The target was a calcium/calmodulin-dependent protein kinase II association-domain-containing protein from Actinomycetes.

Target sequence: MTRRTPVRTAIVTAAVLLAGAGPAHAAASSPPPPHAPRHAAAHPHAAARPTTRQIAALFDRWNAALATRDAHVVAARYARDAVLLPTASAQVRTTHEEIVDYFEYFLQQRPQGRIQQRRITVLSPSAAIDTGLYQFTLTDKHGKTSKVDARYTFVYERHGRHWLIVNHHSSVVP

Starting minibinder sequence: VRFSPAERAAIRAFKRAYRNLRNGPPRDRPRNERALEEAMDALEDFGPHGYFLLAQAMSELRRER

A model of the two together, with the target as the first chain:
């Protein structure tokens, strides 16, 4: 509900995944059960409002996509009409191709993100905002690490059974 | 690490979608982008374990280049 929202503003600046060597969480001795196959409309009622924990997990999905170092994989977390306002680029990214292009550049720094402060607002069963501070650990081509703190806003919208970023704004903390 | 048949199928589906996006003609890019999105969602149906499956799929794709 719905594409009536006219503007979504996003910034992605240096988003840093913990480049945990490989899948630290996936090494658990007990794999989680696979989700049961579901219908696209798993519930006959209107979709339930998401919990704040469910919205918080969307950052982990985005962060895991960064860990792949593949711009197309990262861009797949964004809606096709998403808007990205990255702090490190003068260009607002308003097409999927422009978002891919930004991440082709940004992922060269091997970014790793960690939430420092977070406030989540569930606007409706299909819309939520996650806003706060995250820290990036960046690794340059020589293997030297640095940290960048940024203010962020992710605006999420439910598209079918999954959530996509429709707006992402990220700016370096002065 | 051994993967169940369902996990292997999901990894294969992701790799197919990824190859289609990267190797397909530009006119098919929007469709192939949606297919990649759907394949990633299917991996995520395994919960946090899906992140490991995604990493495995990307590792396999890189080895095949």
């Amino acid at each position: 509900m719905t594409r009536r929202t006219p503007v979504r503003t996003a910034i992605v600046t240096a988003a840093v995944l913990l480049a945990g060597a490989g899948p630290a969480h996936a090494a658990a001795s007990s794999p989680p059960p696979p989700h049961a196959p579901r219908h696209a409309a798993a519930h006959p009622h209107a979709a339930a409002r998401p919990t704040t924990r469910q919205i918080a997990a969307l950052f982990d999905r985005w962060n895991a996509a960064l860990a792949t170092r593949d711009a197309h994989v990262v861009a797949a977390r964004y809606a096709r009409d998403a808007v990205l306002l990255p702090t490190a680029s003068a260009q607002v990214r308003t097409t999927h191709e422009e978002i891919v292009d930004y991440f082709e550049y940004f992922l060269q720094q091997r970014p790793q993100g960690r939430i420092q402060q977070r406030r989540i607002t569930v606007l409706s069963p299909s819309a939520a905002i996650d806003t706060g501070l995250y820290q990036f650990t960046l690794t340059d081509k020589h293997g030297k690490t640095s940290k960048v703190d940024a203010r962020y806003t992710f605006v999420y919208e439910r598209h079918g059974r999954h959530w996509l970023i429709v707006n992402h704004h990220s700016s370096v903390v002065p | 690490v051994r993967f169940s048949p369902a996990e292997r199928a999901a990894i294969r589906a992701f790799k197919r979608a990824y190859r289609n996006l990267r190797n397909g003609p530009p006119r098919d890019r929007p469709r192939n982008e949606r297919a990649l999105e759907e394949a990633m969602d299917a991996l995520e149906d395994f919960g946090p374990h899906g992140y490991f499956l995604l990493a495995q799929a990307m590792s396999e794709l890189r080895r095949e280049r």

All structures and effects described here were predicted computationally, with designs judged at the modelled interface, and none was measured.

## Trial 1: M40W and D41W

The starting design was the first template, the running best against which mutations were compared. In binder helix 2, Met40 lay against target Val73, Ala76 and Arg77, while Asp41 formed a salt bridge with target Arg77 and a hydrogen bond with His162. Replacing both with tryptophan had a strongly negative predicted effect. No reliable binding mode emerged, perhaps because adjacent indole rings were too bulky here.

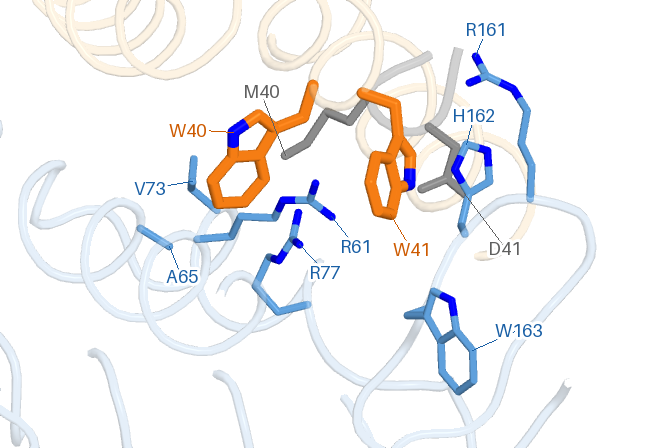
M40W and D41W near target Val73, Arg77 and His162, with old side chains gray, new ones orange and target residues blue. Each close-up shows one of several predicted models, with close polar atoms joined by dashes; the description keeps to bonds found in a majority of the models.

## Trial 2: L53M

Leu53, in binder helix 3, had no consistent target contact. Predicted affinity was essentially unchanged by L53M, and the template was kept. Methionine likewise stayed off the interface.

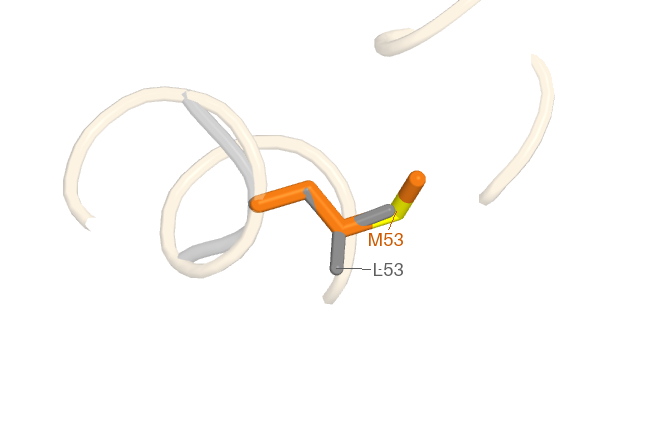
L53M, with no target residue close enough to draw.

## Trial 3: R22Y and L36M

Binder Arg22 (helix 1) and Leu36 (helix 2) both rested on target His72. The double mutation was computed to be highly unfavorable and was discarded. Tyr22 touched His72 and hydrogen-bonded to target Asp70, but Met36 only grazed His72 and Ala76. Binder Met40 also lost target Ala76, and Met58 lost Asp70. Looser packing may have outweighed the new bond.

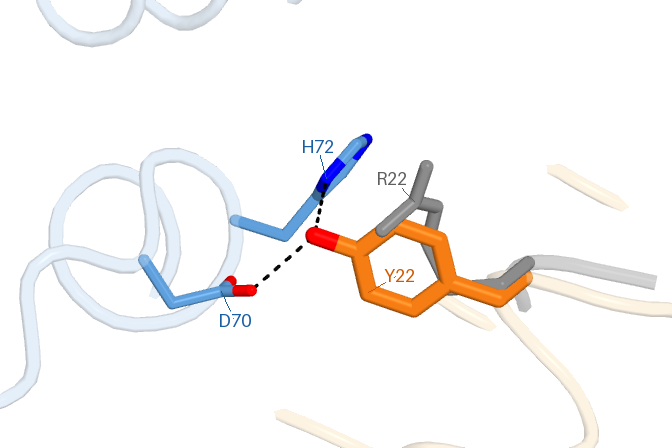
R22Y beside target Asp70 and His72.

## Trial 4: D45S

Asp45, in binder helix 2, formed a salt bridge with target Arg161 and a backbone hydrogen bond with target His35. Predicted affinity fell with D45S, which was rejected. Serine kept neither contact, and the binder shifted, gaining salt bridges elsewhere but pulling Met40 off target Val73 and Ala76. The rearrangement may have mattered as much as the lost charge.

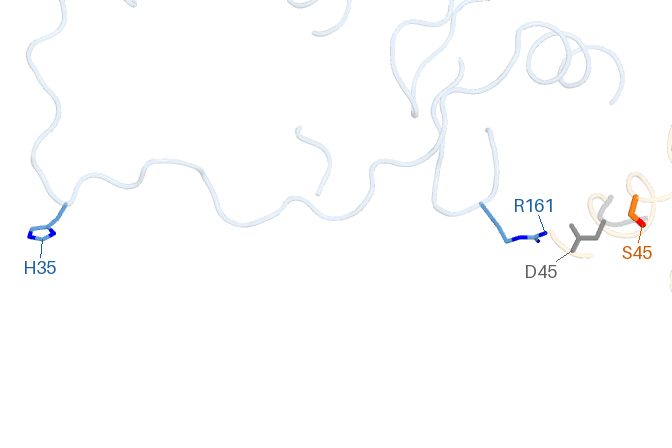
D45S near target His35 and Arg161.

## Trial 5: R22K and D41F

Binder Arg22 contacted target His72, and Asp41 made its polar contacts with target Arg77 and His162. The predicted effect of R22K with D41F was positive, and this design became the template. In a shifted pose, Phe41 packed against target Arg77, His162 and Leu164, Lys22 only brushed His72, and Met40 left Val73. An aromatic ring plausibly covered this partly nonpolar patch better than a carboxylate, although neither mutation was tested alone.

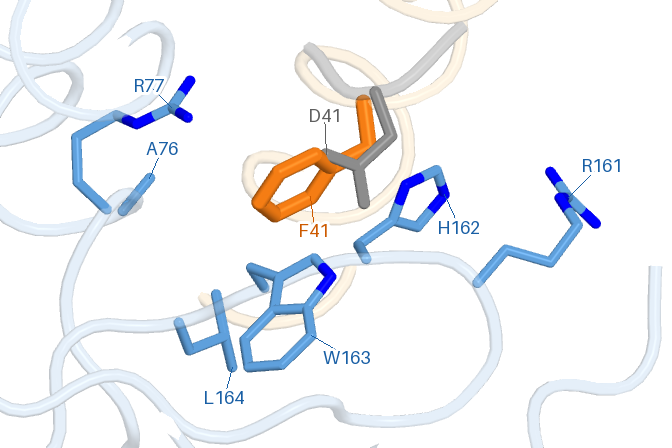
D41F among target Arg77, His162 and Leu164.

## Trial 6: R31E

Arg31, in binder helix 2, made no stable contact with the target. Reversing its charge was computed to be neutral and was not retained. Glu31 also found no partner, which probably explained the tolerance.

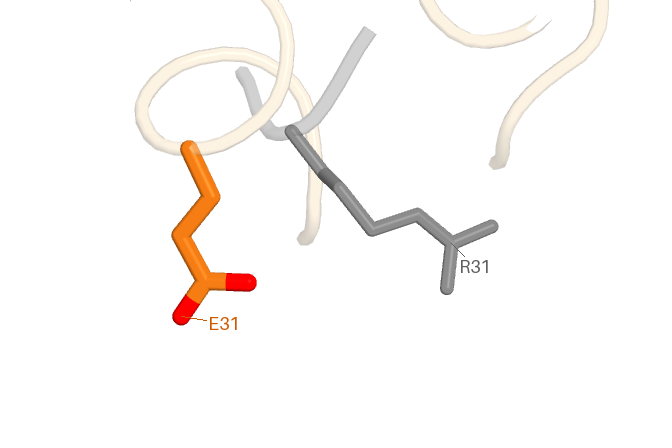
R31E, with no target residue within drawing range.

## Trial 7: R34D

In this template, Arg34 of binder helix 2 had no persistent target contact. R34D left predicted affinity about level and was not adopted. Asp34 formed a salt bridge with target Arg80 as the pose shifted, but an exposed ion pair may barely repay the cost of shedding water.

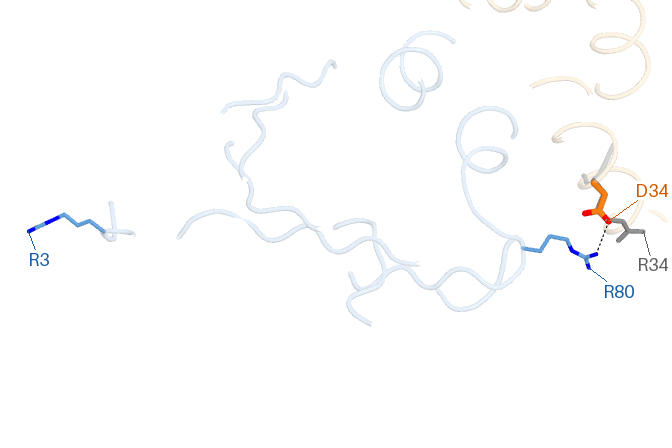
R34D with target Arg3 and Arg80.

## Trial 8: M40L

Binder Met40 lay against target Ala76 and Arg77. The predicted effect of M40L was negligible, so methionine stayed. Leucine contacted target Val73 instead, apparently trading one nonpolar contact for an equivalent one.

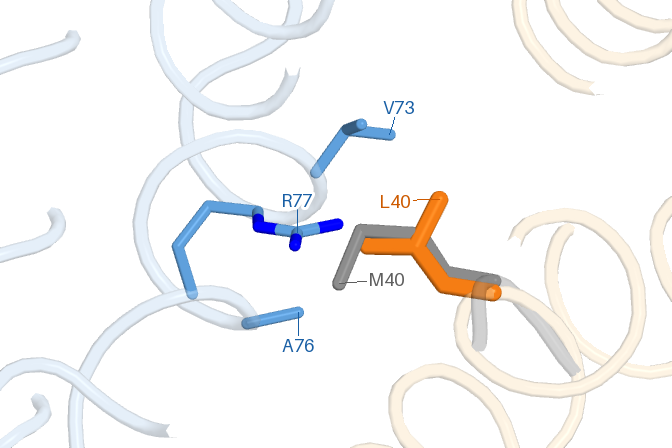
M40L near target Val73, Ala76 and Arg77, with the old binder overlaid on the new pose.

## Trial 9: E38L and E44V

In binder helix 2, Glu38 had no regular partner, whereas Glu44 formed salt bridges with target Arg61 and Arg77. Predicted affinity fell sharply when both became hydrophobic, and the pair was rejected. The binder could not be placed with confidence. Removing the acid between these arginines was the likelier cause, though E44V was not isolated.

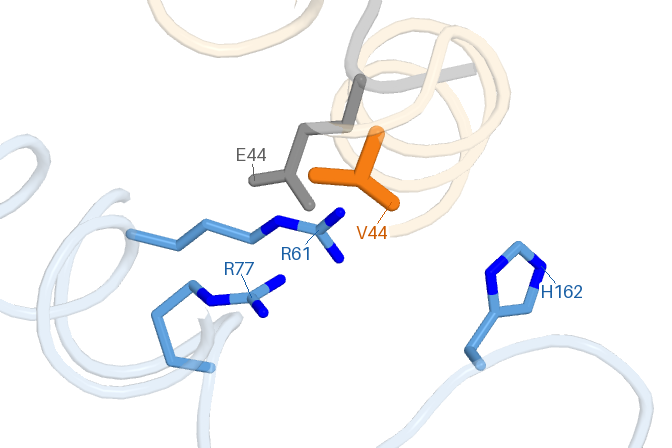
E44V near target Arg61, Arg77 and His162.

## Trial 10: E33A and E38K

Glu33, in binder helix 2, paired with target Arg80 and touched His96, while Glu38 remained unengaged. Together, E33A and E38K were computed to be unfavorable and were dropped. Ala33 hardly reached His96, and Lys38 made no lasting contact. The lost Glu33 contacts or the added positive charge near an arginine-rich surface could have been responsible.

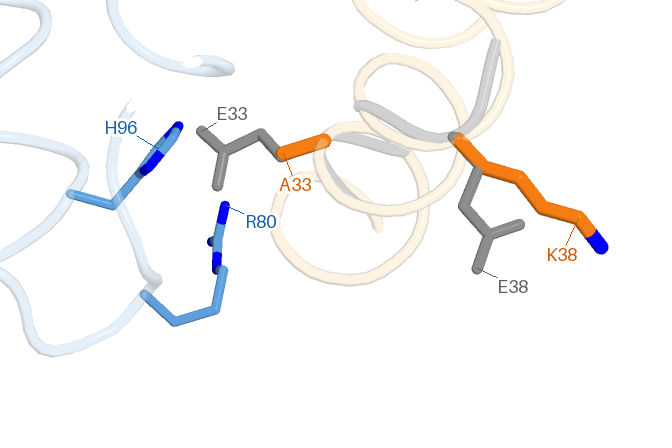
E33A and E38K with target Arg80 and His96, the old binder superposed on the new pose.

## Trial 11: E37Q

Glu37, in binder helix 2, only skimmed target Ala76, Arg80 and Leu164. With E37Q, predicted affinity rose substantially, giving a new template. Gln37 hydrogen-bonded to the backbone of target Ala76 and Tyr78 and packed against Leu164, while binder Met58 gained contact with Val73. Unlike a carboxylate, an amide can donate hydrogen bonds to backbone carbonyls, which probably suited this site.

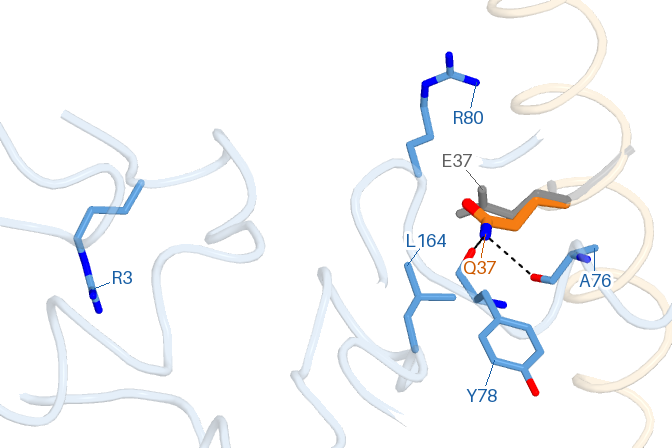
E37Q beside target Ala76, Tyr78, Arg80 and Leu164.

## Trial 12: P30F and D45A

In binder helix 2, Pro30 rested on target Arg80, and Asp45 now engaged both Arg161 and His162. The two mutations had no appreciable predicted effect and were not kept. Phe30 still touched Arg80, while Ala45 lost its partners. Binder Glu38 picked up a hydrogen bond to His162 and Phe41 packed on Arg77, possibly compensating. The Asp45 salt bridge thus appeared dispensable in this setting.

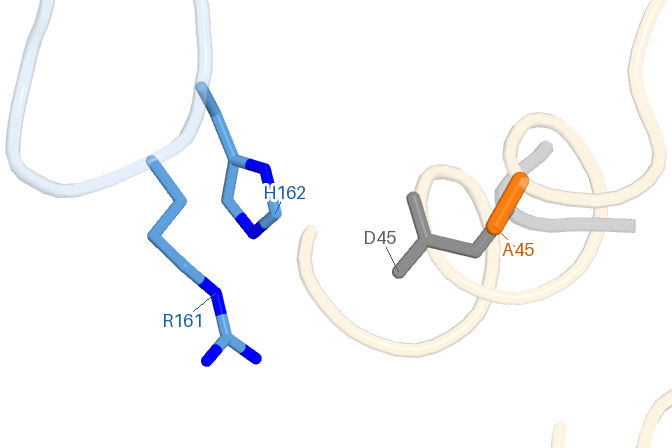
D45A near target Arg161 and His162.

## Trial 13: R34D

R34D was tried again, now on a template in which binder Arg34 sat near the like charge of target Arg80. Predicted affinity held steady, and the template stood. Asp34 again formed the salt bridge, suggesting that charge at this position mattered little.

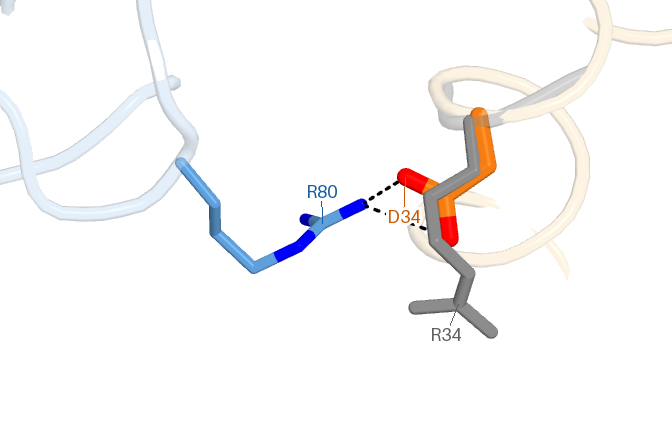
R34D beside target Arg80.

## Trial 14: P30S, Y51F and L54F

Binder Pro30 touched target Arg80. In binder helix 3, Tyr51 covered target Asp60, Arg61 and Ala64, and Leu54 met Thr68 and Val73. The predicted effect of the three mutations was negative, and none was retained. Ser30 scarcely contacted Arg80, Phe51 kept only Ala64, and Phe54 preserved leucine's partners. The tyrosine hydroxyl may have suited the charged Asp60 and Arg61, but its contribution could not be separated.

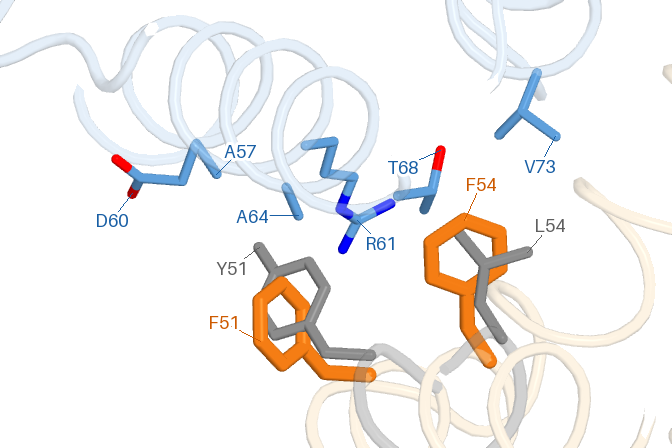
Y51F and L54F near target Asp60, Arg61, Ala64, Thr68 and Val73.

## Trial 15: D45E and M58L

Binder Asp45 engaged target Arg161 and His162, while Met58, in helix 3, packed against target Thr68, Asp70 and Val73. The pair was computed to be roughly neutral and was set aside. Glu45 kept the Arg161 salt bridge without the His162 bond, and Leu58 reproduced methionine's contacts, as expected of conservative substitutions.

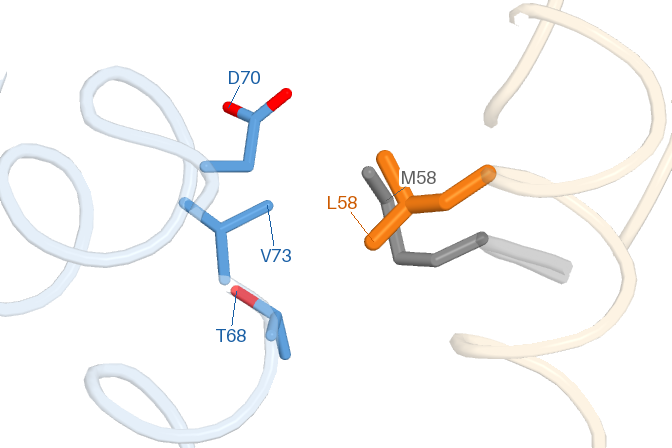
M58L against target Thr68, Asp70 and Val73.

## Trial 16: A42G

Ala42, in binder helix 2, had no sustained target contact. Predicted affinity barely moved with A42G, and alanine remained. Glycine also made no contact, and its tendency to loosen helices had no evident consequence.

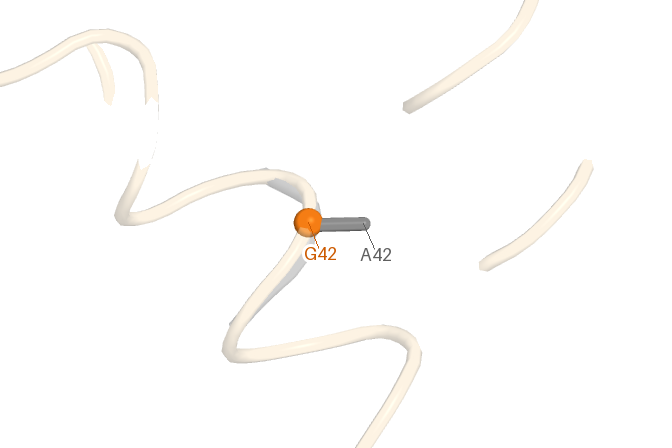
A42G, with no target residue near enough to show.

## Trial 17: Y18L, P30R and R34K

Tyr18, in binder helix 1, hydrogen-bonded to target Asp70, while Pro30 touched target Arg80 and Arg34 lay near it. The triple mutation was computed to be favorable and became the template. Leu18 packed against Asp70 and target Val73, Arg30 lay on Arg80 despite their like charges, and Lys34 made no firm contact. Binder Phe14 reached Val73, Lys22 paired with Asp70, and Leu36 gained Ala76, although the Glu44 salt bridge to target Arg61 and some helix 3 packing were lost. Closer seating of helix 1 may have helped, but no single mutation could be credited.

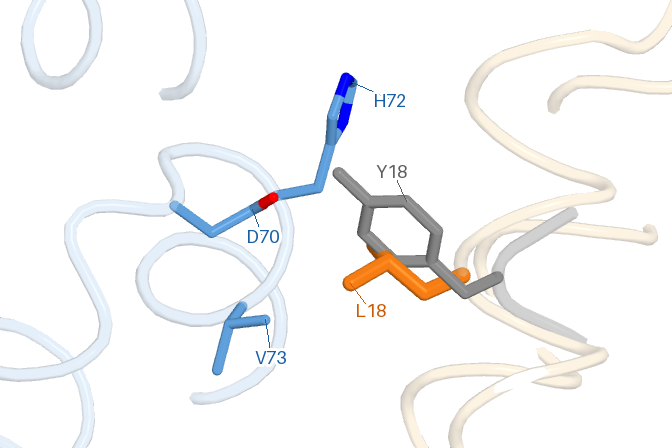
Y18L beside target Asp70, His72 and Val73.

## Trial 18: Q37R, M40Q and F41Y

Binder Gln37 bonded to the backbone of target Ala76 and Tyr78, Met40 lay on Ala76 and Arg77, and Phe41 covered His162 and Leu164. Mutating all three lowered predicted affinity, so the template was kept. Arg37 preserved the backbone bonds, while Gln40 and Tyr41 added others to target Val73 and Trp163. Binder Asp45 and Gly47 lost their bonds to His162 and Arg61, respectively. Burying more polar groups may have cost more than the new bonds returned.

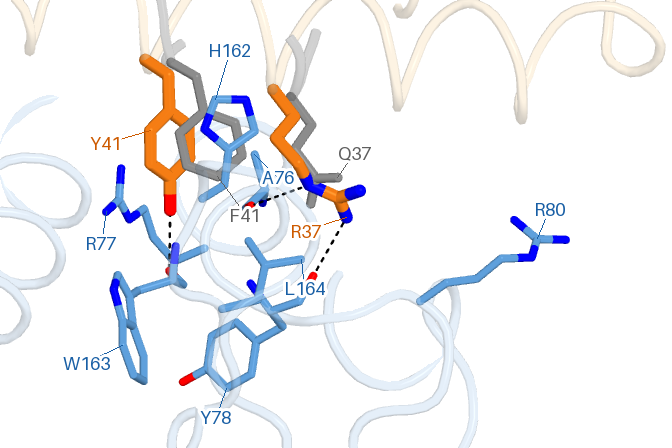
Q37R and F41Y near target Ala76, Tyr78, His162, Trp163 and Leu164.

## Trial 19: L18N

Binder Leu18 packed against target Asp70 and Val73. The predicted effect of L18N was neutral, and leucine was retained. Asn18 hydrogen-bonded to Asp70 while binder Leu36 took up contact with Val73, suggesting that position 18 did not need to be hydrophobic.

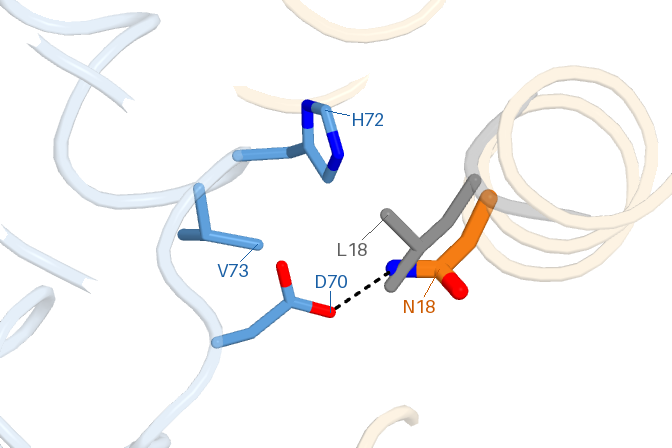
L18N near target Asp70, His72 and Val73.

## Final design

The best design came from trial 17 and carried Y18L, R22K, P30R, R34K, E37Q and D41F. Its interface was confidently modelled, and its predicted affinity was far above that of the starting design.

Final sequence: VRFSPAERAAIRAFKRALRNLKNGPPRDRRRNEKALQEAMFALEDFGPHGYFLLAQAMSELRRER

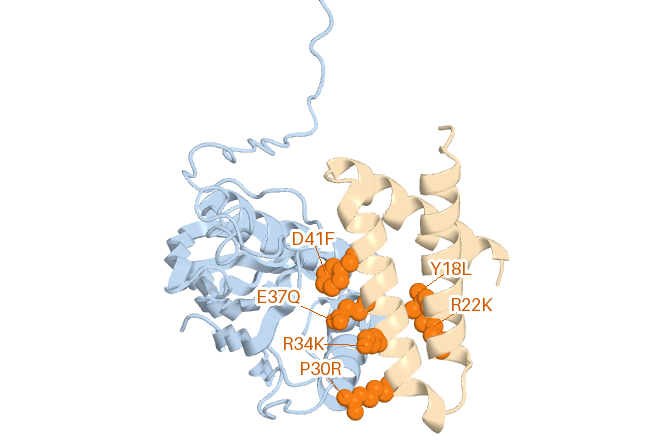
The final complex, with the target pale blue, the binder pale orange and side chains differing from the start as orange spheres.

The predictions favored an interface centered on binder helix 2. The clearest preference was for glutamine at position 37, bonding to the backbone of target Ala76 and Tyr78. Combined mutations also pointed to phenylalanine at 41 over target His162 and Leu164, glutamate at 44 beside Arg61 and Arg77, and glutamate at 33 near Arg80 and His96. Methionine or leucine served at binder positions 40 and 58. Binder Leu36 and Lys22 met target His72, with the lysine also pairing with Asp70, while Tyr51 covered Asp60, Arg61 and Ala64.

Binder positions 18, 31, 34, 42 and 53 tolerated the substitutions tried. Position 45 accepted glutamate or alanine within double mutations, though serine alone was unfavorable. The predictions argued against paired tryptophans at 40 and 41, removing the acids at 33 or 44, and trading nonpolar packing for extra hydrogen bonds, although each of these cautions rested on combined mutations.